Side-chain changes in a minibinder against cold shock-like protein CspG

The starting design is an 87-residue helical minibinder modelled against cold shock-like protein CspG. All structures and binding effects described here come from computation, and none has been measured.

Target sequence: MNNGTVKWFNSEKGFGFITNDNGSDDVFVHFSAIVSEGYKSLNEGDKVTFDTEQDPKNSRKLRAANVRVA

Starting binder sequence: NEEEEEEEEEEEEEVRFLARDLRKVLRELREGKEEVDEDDLFWLSHKLSKYVHSKSPRIRRRVRKYLRILIRIDPSLAEIIEALMQQ

A model of the two together, with the target as the first chain:
């Protein structure tokens, strides 16, 4: 489990990037990875918790999973 | 100096990997495949944008070229890509 800050999120396209607090590279986030009972979106500066997973088609592409606003 | 040379080598290696990912996208488009995903194009754009201000003029030039190719592939990313280039 990781802690991060939303760097930016485009609500029209439904994706963005999270700055990982551990200093590693920014992590891609798609809206479908957001754990929420309501509207799935993020705001720049939100503190989040998340997991990372590899894209099955590109092992170098990491994306966020189980993203929760803290 | 040696620190700058090591940084440039690391940047060039990463840019080479991203270029291979871009060439795969271009090949799939040329072959008429529908597997190209907009979030893959966006991911490439974001990763490449980290090197737009590289201390190496060669890397800056190459990365800007790749970003312009991505805009041609998906013009709806143009505003996002241009904002990334201006950071």
């Amino acid at each position: 489990m990781n802690n991060g800050t939303v760097k930016w999120f485009n609500s029209e396209k439904g994706f963005g990037f999270i700055t990982n607090d551990n200093g590693s590279d920014d992590v891609f986030v798609h809206f479908s990875a957001i754990v929420s009972e309501g509207y799935k979106s993020l705001n720049e500066g939100d503190k989040v918790t998340f997991d990372t997973e590899q894209d099955p088609k590109n092992s170098r592409k990491l994306r966020a999973a189980n993203v929760r606003v803290a | 100096n040696e620190e700058e040379e090591e940084e440039e080598e690391e940047e060039e290696e990463e840019v080479r990997f991203l270029a291979r990912d871009l060439r795969k996208v271009l090949r799939e488009l040329r072959e008429g495949k529908e597997e190209v995903d907009e979030d893959d194009l966006f991911w490439l754009s974001h990763k490449l944008s980290k090197y737009v201000h590289s201390k190496s003029p060669r890397i800056r030039r190459r990365v800007r070229k790749y970003l312009r190719i991505l805009i041609r592939i998906d013009p709806s990313l143009a505003e996002i890509i241009e904002a990334l280039m201006q950071q």

Helix 2 of the binder lies across an aromatic patch on the target's strands. Binder Phe42 covers target Trp8, Phe15, Gly16, Phe17 and Phe28, while binder Trp43 rests against target Phe17, Arg60 and Lys61, with binder His46 a turn further along. Around this patch, helix 2 forms salt bridges with target Lys13, Asp25, Lys61 and Arg63. Helix 1 meets target Arg60, and helix 4 reaches target Trp8 and Lys13. Each variant is compared with its parent, the best design up to that point.

1. With H46Q, predicted affinity is much lower. In the parent, binder His46 lies against target Lys7 and Phe17 and hydrogen-bonds to target Asp26. Glutamine can form hydrogen bonds but has no flat ring, which may be the problem, although the variant cannot be placed reliably enough to check.

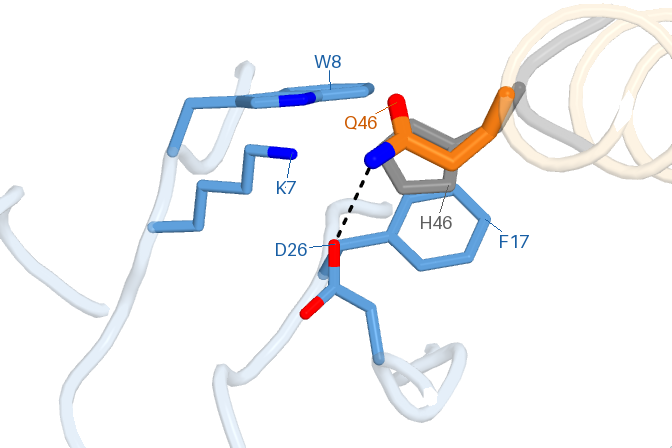
The H46Q change, with the old side chain in gray, the new one in orange, and target Lys7, Trp8, Phe17 and Asp26 in blue. These views use one predicted model apiece and draw its polar contacts as dashes; the text follows the consensus of the predictions, so the two can differ.

2. D40A, W43V and K47Y together are predicted to be harmful. On helix 2, Ala40 loses a salt bridge to target Lys61, and Val43 touches target Phe28 and Asn58 in place of the tryptophan's partners. Tyr47 trades a salt bridge with target Asp25 for contact with Phe17, Asp25 and Lys61 and a hydrogen bond to the Asp26 backbone. The new ring apparently does not make up for what is removed.

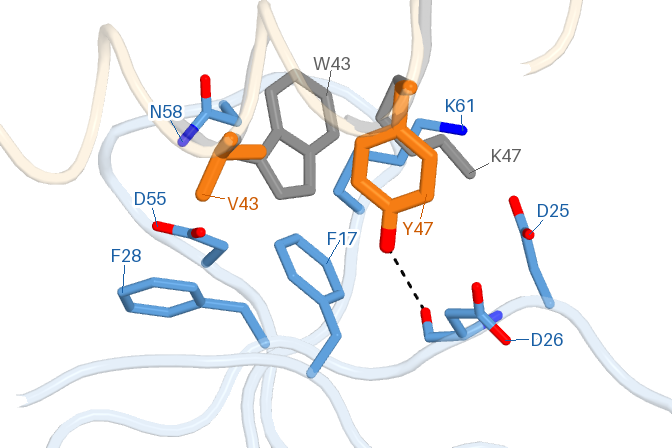
W43V and K47Y among target Phe17, Asp25, Asp26, Phe28, Asn58 and Lys61.

3. Combining F17Y, D21G and E38R makes the modelled interface deteriorate sharply. The parent holds target Arg60 with binder Phe17 and Asp21, and pairs binder Glu38 with target Lys13. No dependable complex emerges for the variant. Arginine beside that lysine could be repulsive, and glycine removes a charge while perhaps loosening helix 1.

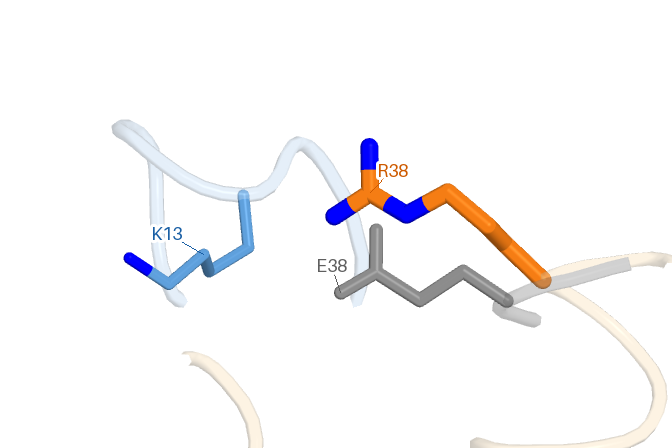
E38R beside target Lys13.

4. F42I gives a large increase in predicted affinity. Ile42 keeps the contacts with target Trp8, Phe15 and Phe28 and gives up Gly16 and Phe17. Binder His46 gains a hydrogen bond to target Trp8, and binder Ile80 reaches target Asn10 and Phe15, though binder Asp39 loses its bridge to target Lys61. A smaller hydrophobic side chain may let its neighbours settle closer to the aromatic patch. This variant becomes the parent.

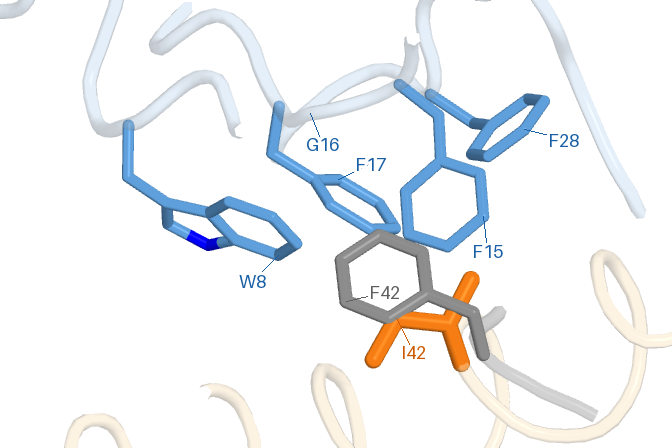
F42I against target Trp8, Phe15, Gly16, Phe17 and Phe28.

5. D39E, I42P and K47T are predicted to be very harmful as a set. Pro42 keeps only target Phe15 of the isoleucine's aromatic partners, and Thr47 loses the salt bridge to target Asp25. Glu39 adds a bridge to target Lys61 but sits near the like-charged target Asp55. Proline inside helix 2 is a natural suspect because it interrupts backbone hydrogen bonding, but it is not tested alone.

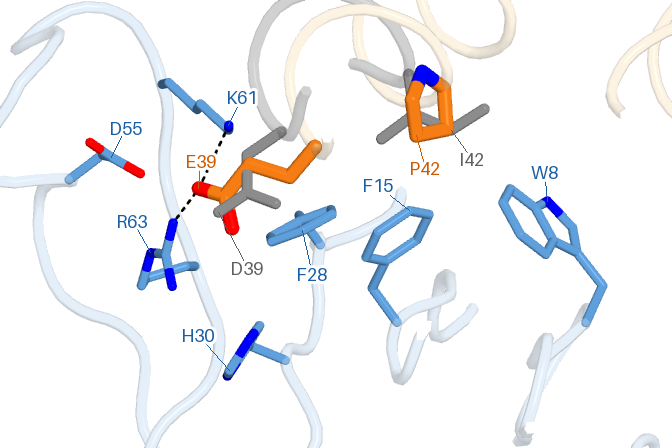
D39E and I42P with target Trp8, Phe15, Phe28, Asp55, Lys61 and Arg63.

6. H46Y lowers predicted affinity. Tyr46 keeps the hydrogen bond to target Asp26 and lies against Lys7, Trp8 and Phe17, but the histidine's hydrogen bond to Trp8 is gone. Binder Ile80 also comes away from target Trp8 and Phe15, suggesting that the larger ring fits at the expense of helix 4.

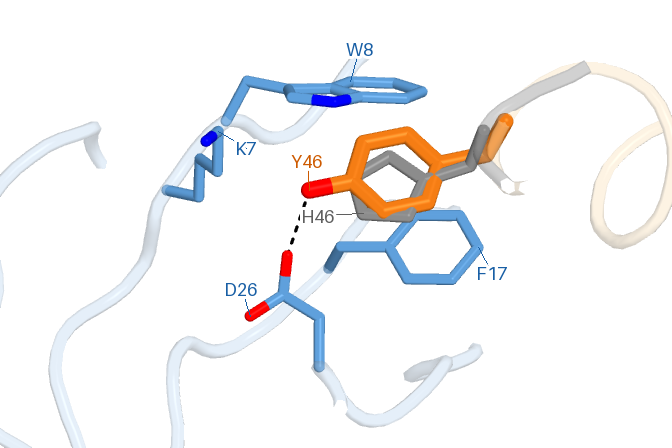
H46Y surrounded by target Lys7, Trp8, Phe17 and Asp26.

7. D39N with K50M is predicted to be harmless, with no gain, so the parent stays. Asn39 still touches target Phe28 but loses the salt bridge to Arg63, and Met50 drops a marginal contact with target Asp25. Neither of these helix 2 charges seems to contribute much here.

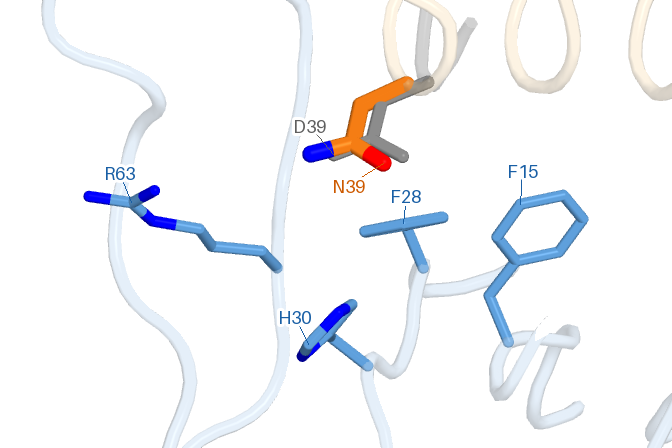
D39N near target Phe15, Phe28, His30 and Arg63.

8. With H46F, S76T and Q86S, predicted affinity decreases steeply. Phe46 touches target Phe17 and Asp26 but cannot make the histidine's hydrogen bonds to Trp8 and Asp26. On helix 4, Thr76 preserves the hydrogen bond to target Lys13, and position 86 has no lasting contact before or after. That points to position 46 as the likeliest cause.

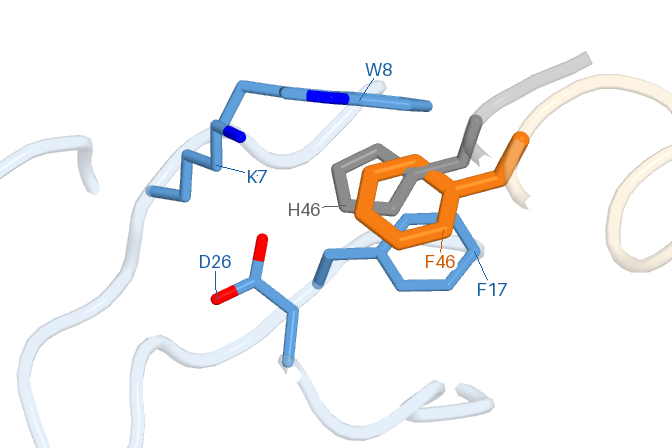
H46F facing target Lys7, Trp8, Phe17 and Asp26.

9. D37Q leaves predicted affinity about the same and is not kept. This binder loop residue goes from a salt bridge with target Lys57 to a glancing contact, while binder Trp43 picks up target Arg60. An exposed ion pair between loops may be worth little, since water competes for both charges.

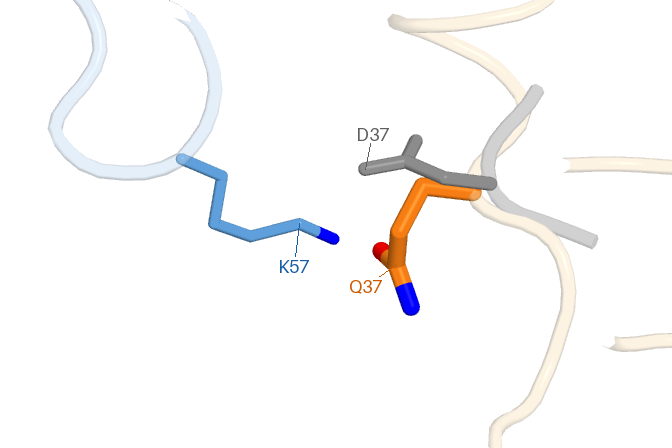
D37Q next to target Lys57.

10. Under E38D, D40W and S76E, the modelled interface deteriorates. The shorter Asp38 keeps target Phe15 but no longer reaches target Lys13, which now pairs with Glu76 in place of the serine's hydrogen bond. Trp40 gives up the salt bridge to target Lys61 and only grazes that residue and Asn58. The new ion pair seems too little to repay these losses.

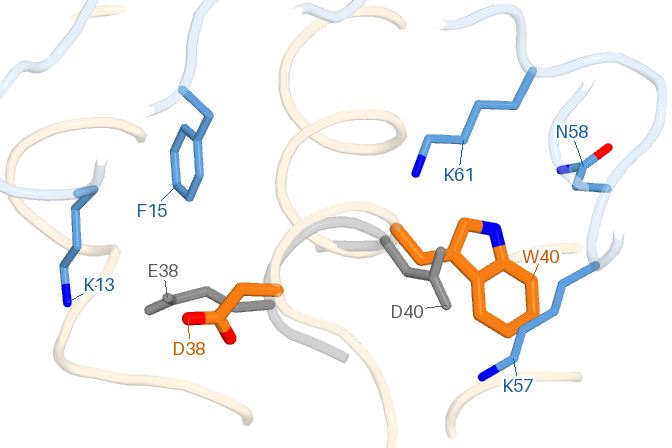
E38D and D40W with target Lys13, Phe15, Lys57, Asn58 and Lys61.

11. Y66H is predicted to be neutral, and the parent is unchanged. Position 66 is on helix 3, where neither tyrosine nor histidine makes a consistent contact with the target.

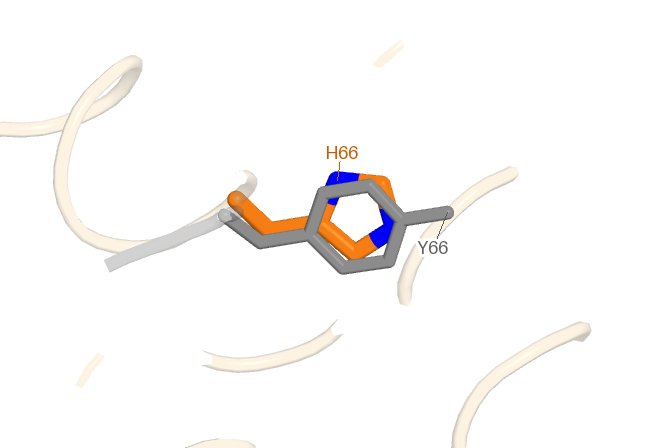
Y66H, with no target residue close enough to be drawn.

12. For F17L plus S76T, predicted affinity is higher, and both changes are carried forward. Binder Phe17 has no stable contact in this parent, whereas Leu17 brushes target Arg60. Thr76 hydrogen-bonds to target Lys13 just as serine does. These small differences do not explain the gain or show which change supplies it.

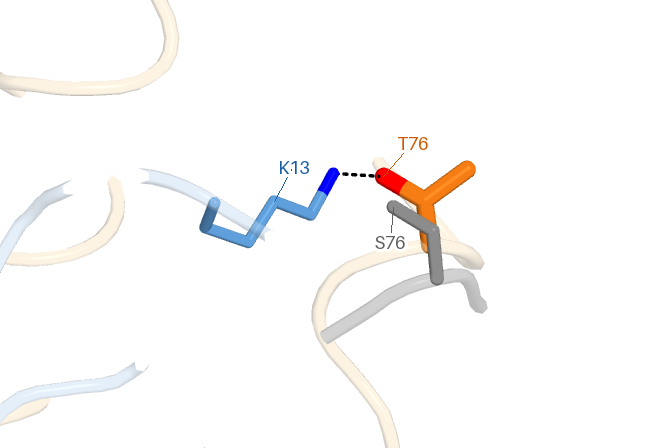
S76T beside target Lys13.

13. L17Y, L18E and H46M make predicted affinity much lower, and the model finds no trustworthy binding arrangement. In the parent, both helix 1 leucines lightly touch target Arg60, and binder His46 hydrogen-bonds to target Trp8 and Asp26. Methionine is a poor substitute for that polar ring, in line with the earlier changes at 46, though replacing the leucines may also contribute.

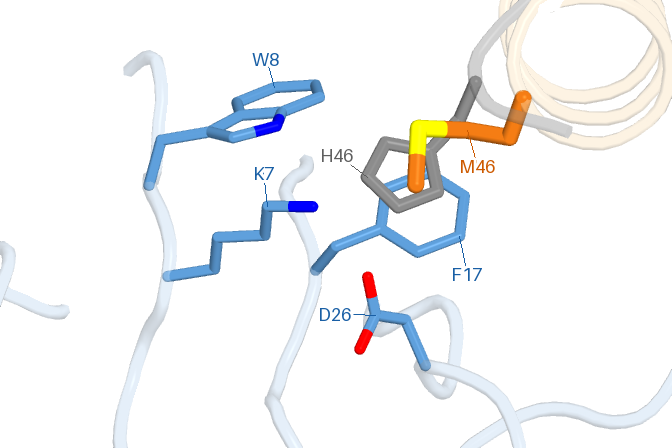
H46M with target Lys7, Trp8, Phe17 and Asp26.

14. With D39G, V63A and K65R, the modelled interface improves, giving a new parent. Gly39 loses the aspartate's salt bridge to target Arg63 and only skims Phe15, Phe28 and Lys61. Positions 63 and 65 on binder helix 3 stay clear of the target. Removing a charge beside the aromatic patch might help, but the neutral variant containing D39N suggests that this alone is not enough. Smaller size or an effect within the binder could matter, and the contacts do not settle it.

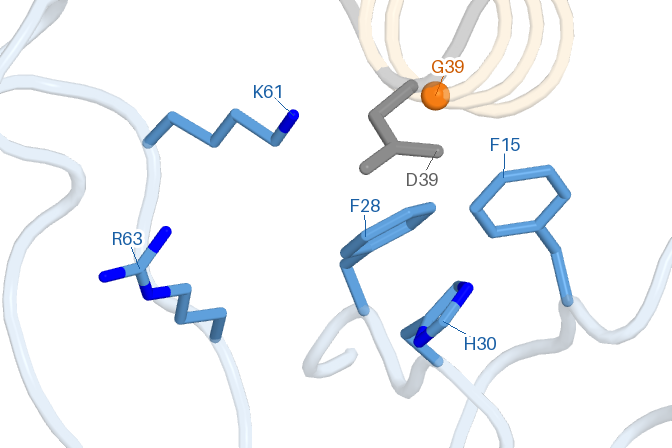
D39G near target Phe15, Phe28, His30, Lys61 and Arg63.

15. L17E together with I42Q is predicted to be severely harmful. In the parent, Leu17 leans on target Arg60 and Ile42 sits against target Trp8 and Phe15, while the variant's placement is too uncertain to read. Burying a polar amide among aromatic rings is plausibly costly, but its effect cannot be separated from that of Glu17.

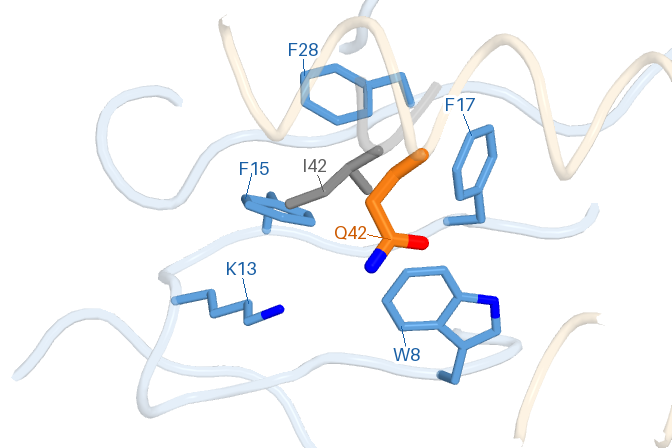
I42Q among target Trp8, Lys13, Phe15, Phe17 and Phe28.

16. E14D and Q87D decrease predicted affinity. On helix 1, Asp14 loses the glutamate's salt bridge to target Arg60, and binder Trp43 loses that arginine too. At the binder's C-terminus, only a faint contact with target Lys7 disappears. Glutamate's extra methylene may be needed to reach Arg60 and hold it beside the tryptophan.

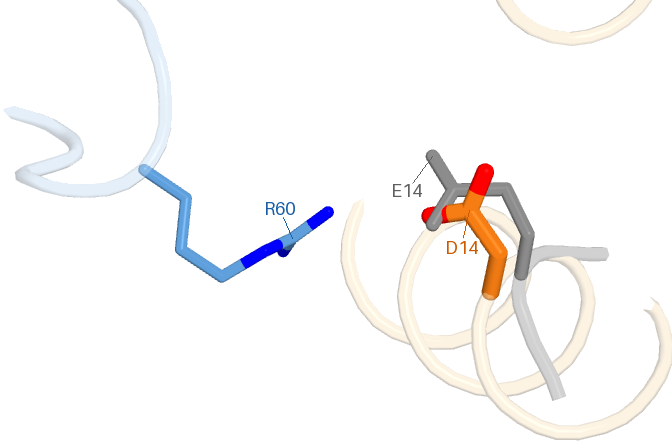
E14D and target Arg60.

17. After D40L and I80T, predicted affinity is lower. Leu40 touches target Asn58 but cannot replace the aspartate's salt bridges to target Lys57 and Lys61. The smaller, more polar Thr80 keeps target Trp8 and loses Asn10, and binder Asp37 ends up near the like-charged target Asp55. Any of these could contribute.

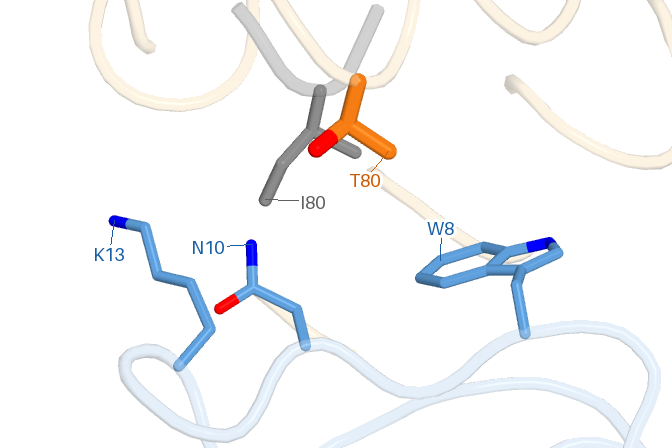
I80T with target Trp8, Asn10 and Lys13.

18. D37S, D40E and I80M cause the modelled interface to deteriorate greatly. Glu40 keeps the bridge to target Lys61 and adds a hydrogen bond to Asn58, but loses Lys57, which Ser37 also fails to reach. Met80 retains target Trp8 without Asn10. Preserving charge at 40 and hydrophobicity at 80 is not sufficient in this combination, so shape probably matters, although the contacts hardly account for so large a drop.

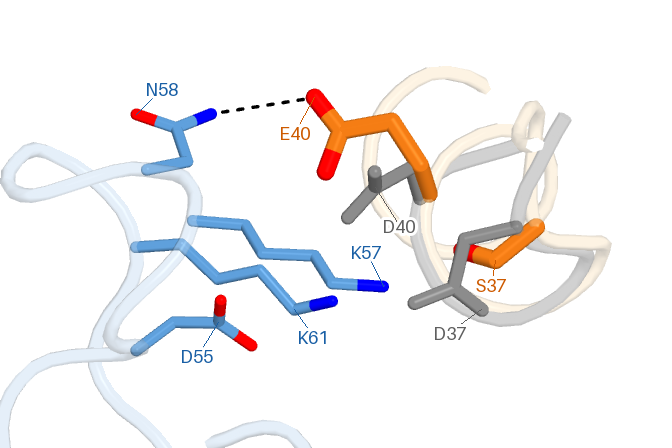
D40E and D37S beside target Asp55, Lys57, Asn58 and Lys61.

19. E5A makes essentially no difference to predicted affinity and is not adopted. Neither side chain at this early helix 1 position engages the target.

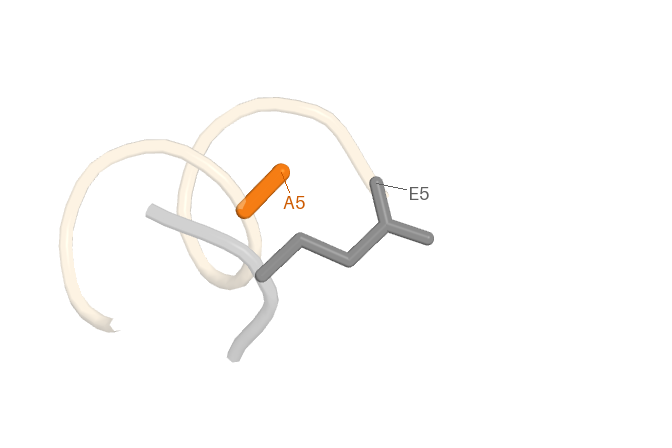
E5A, with no target residue near enough to appear.

The best design overall is variant 14, which carries F17L, D39G, F42I, V63A, K65R and S76T. Its predicted affinity is much higher than that of the starting design, and its interface is modelled with confidence.

Final binder sequence: NEEEEEEEEEEEEEVRLLARDLRKVLRELREGKEEVDEGDLIWLSHKLSKYVHSKSPRIRRRARRYLRILIRIDPTLAEIIEALMQQ

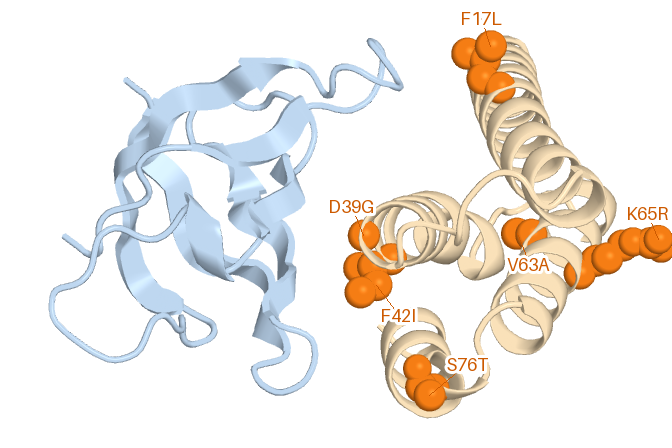
The whole final complex, with the target in pale blue, the binder in pale orange, and side chains that differ from the start as orange spheres.

The predictions favor a binder that covers the target's aromatic patch with well-fitting hydrophobic side chains. Isoleucine at binder position 42, against target Trp8 and Phe15, is the one gain traced to a single change. Binder Trp43 spans target Phe17, Phe28, Arg60 and Lys61, and binder Ile80 and Leu84 add cover over target Trp8. At binder position 46 the preference is for histidine, a compact ring that hydrogen-bonds to both target Trp8 and Asp26. Glutamine and tyrosine each lower predicted affinity there, and phenylalanine and methionine appear only in variants that fare much worse.

Around the rim, the models favor acids that reach the target's basic residues: binder Glu14 and Asp21 for Arg60, Glu38 for Lys13, and Asp40 for Lys57 and Lys61. Binder Lys47 pairs with target Asp25, Leu17 rests on target Arg60, and Thr76 offers a hydroxyl to target Lys13. This evidence is softer because it comes from combined changes, and the charges at binder positions 37, 39 and 50 appear dispensable. The predictions argue against replacing His46, putting proline or a polar side chain at 42, shrinking Trp43, or altering the length or charge of the acids at 14, 38 and 40.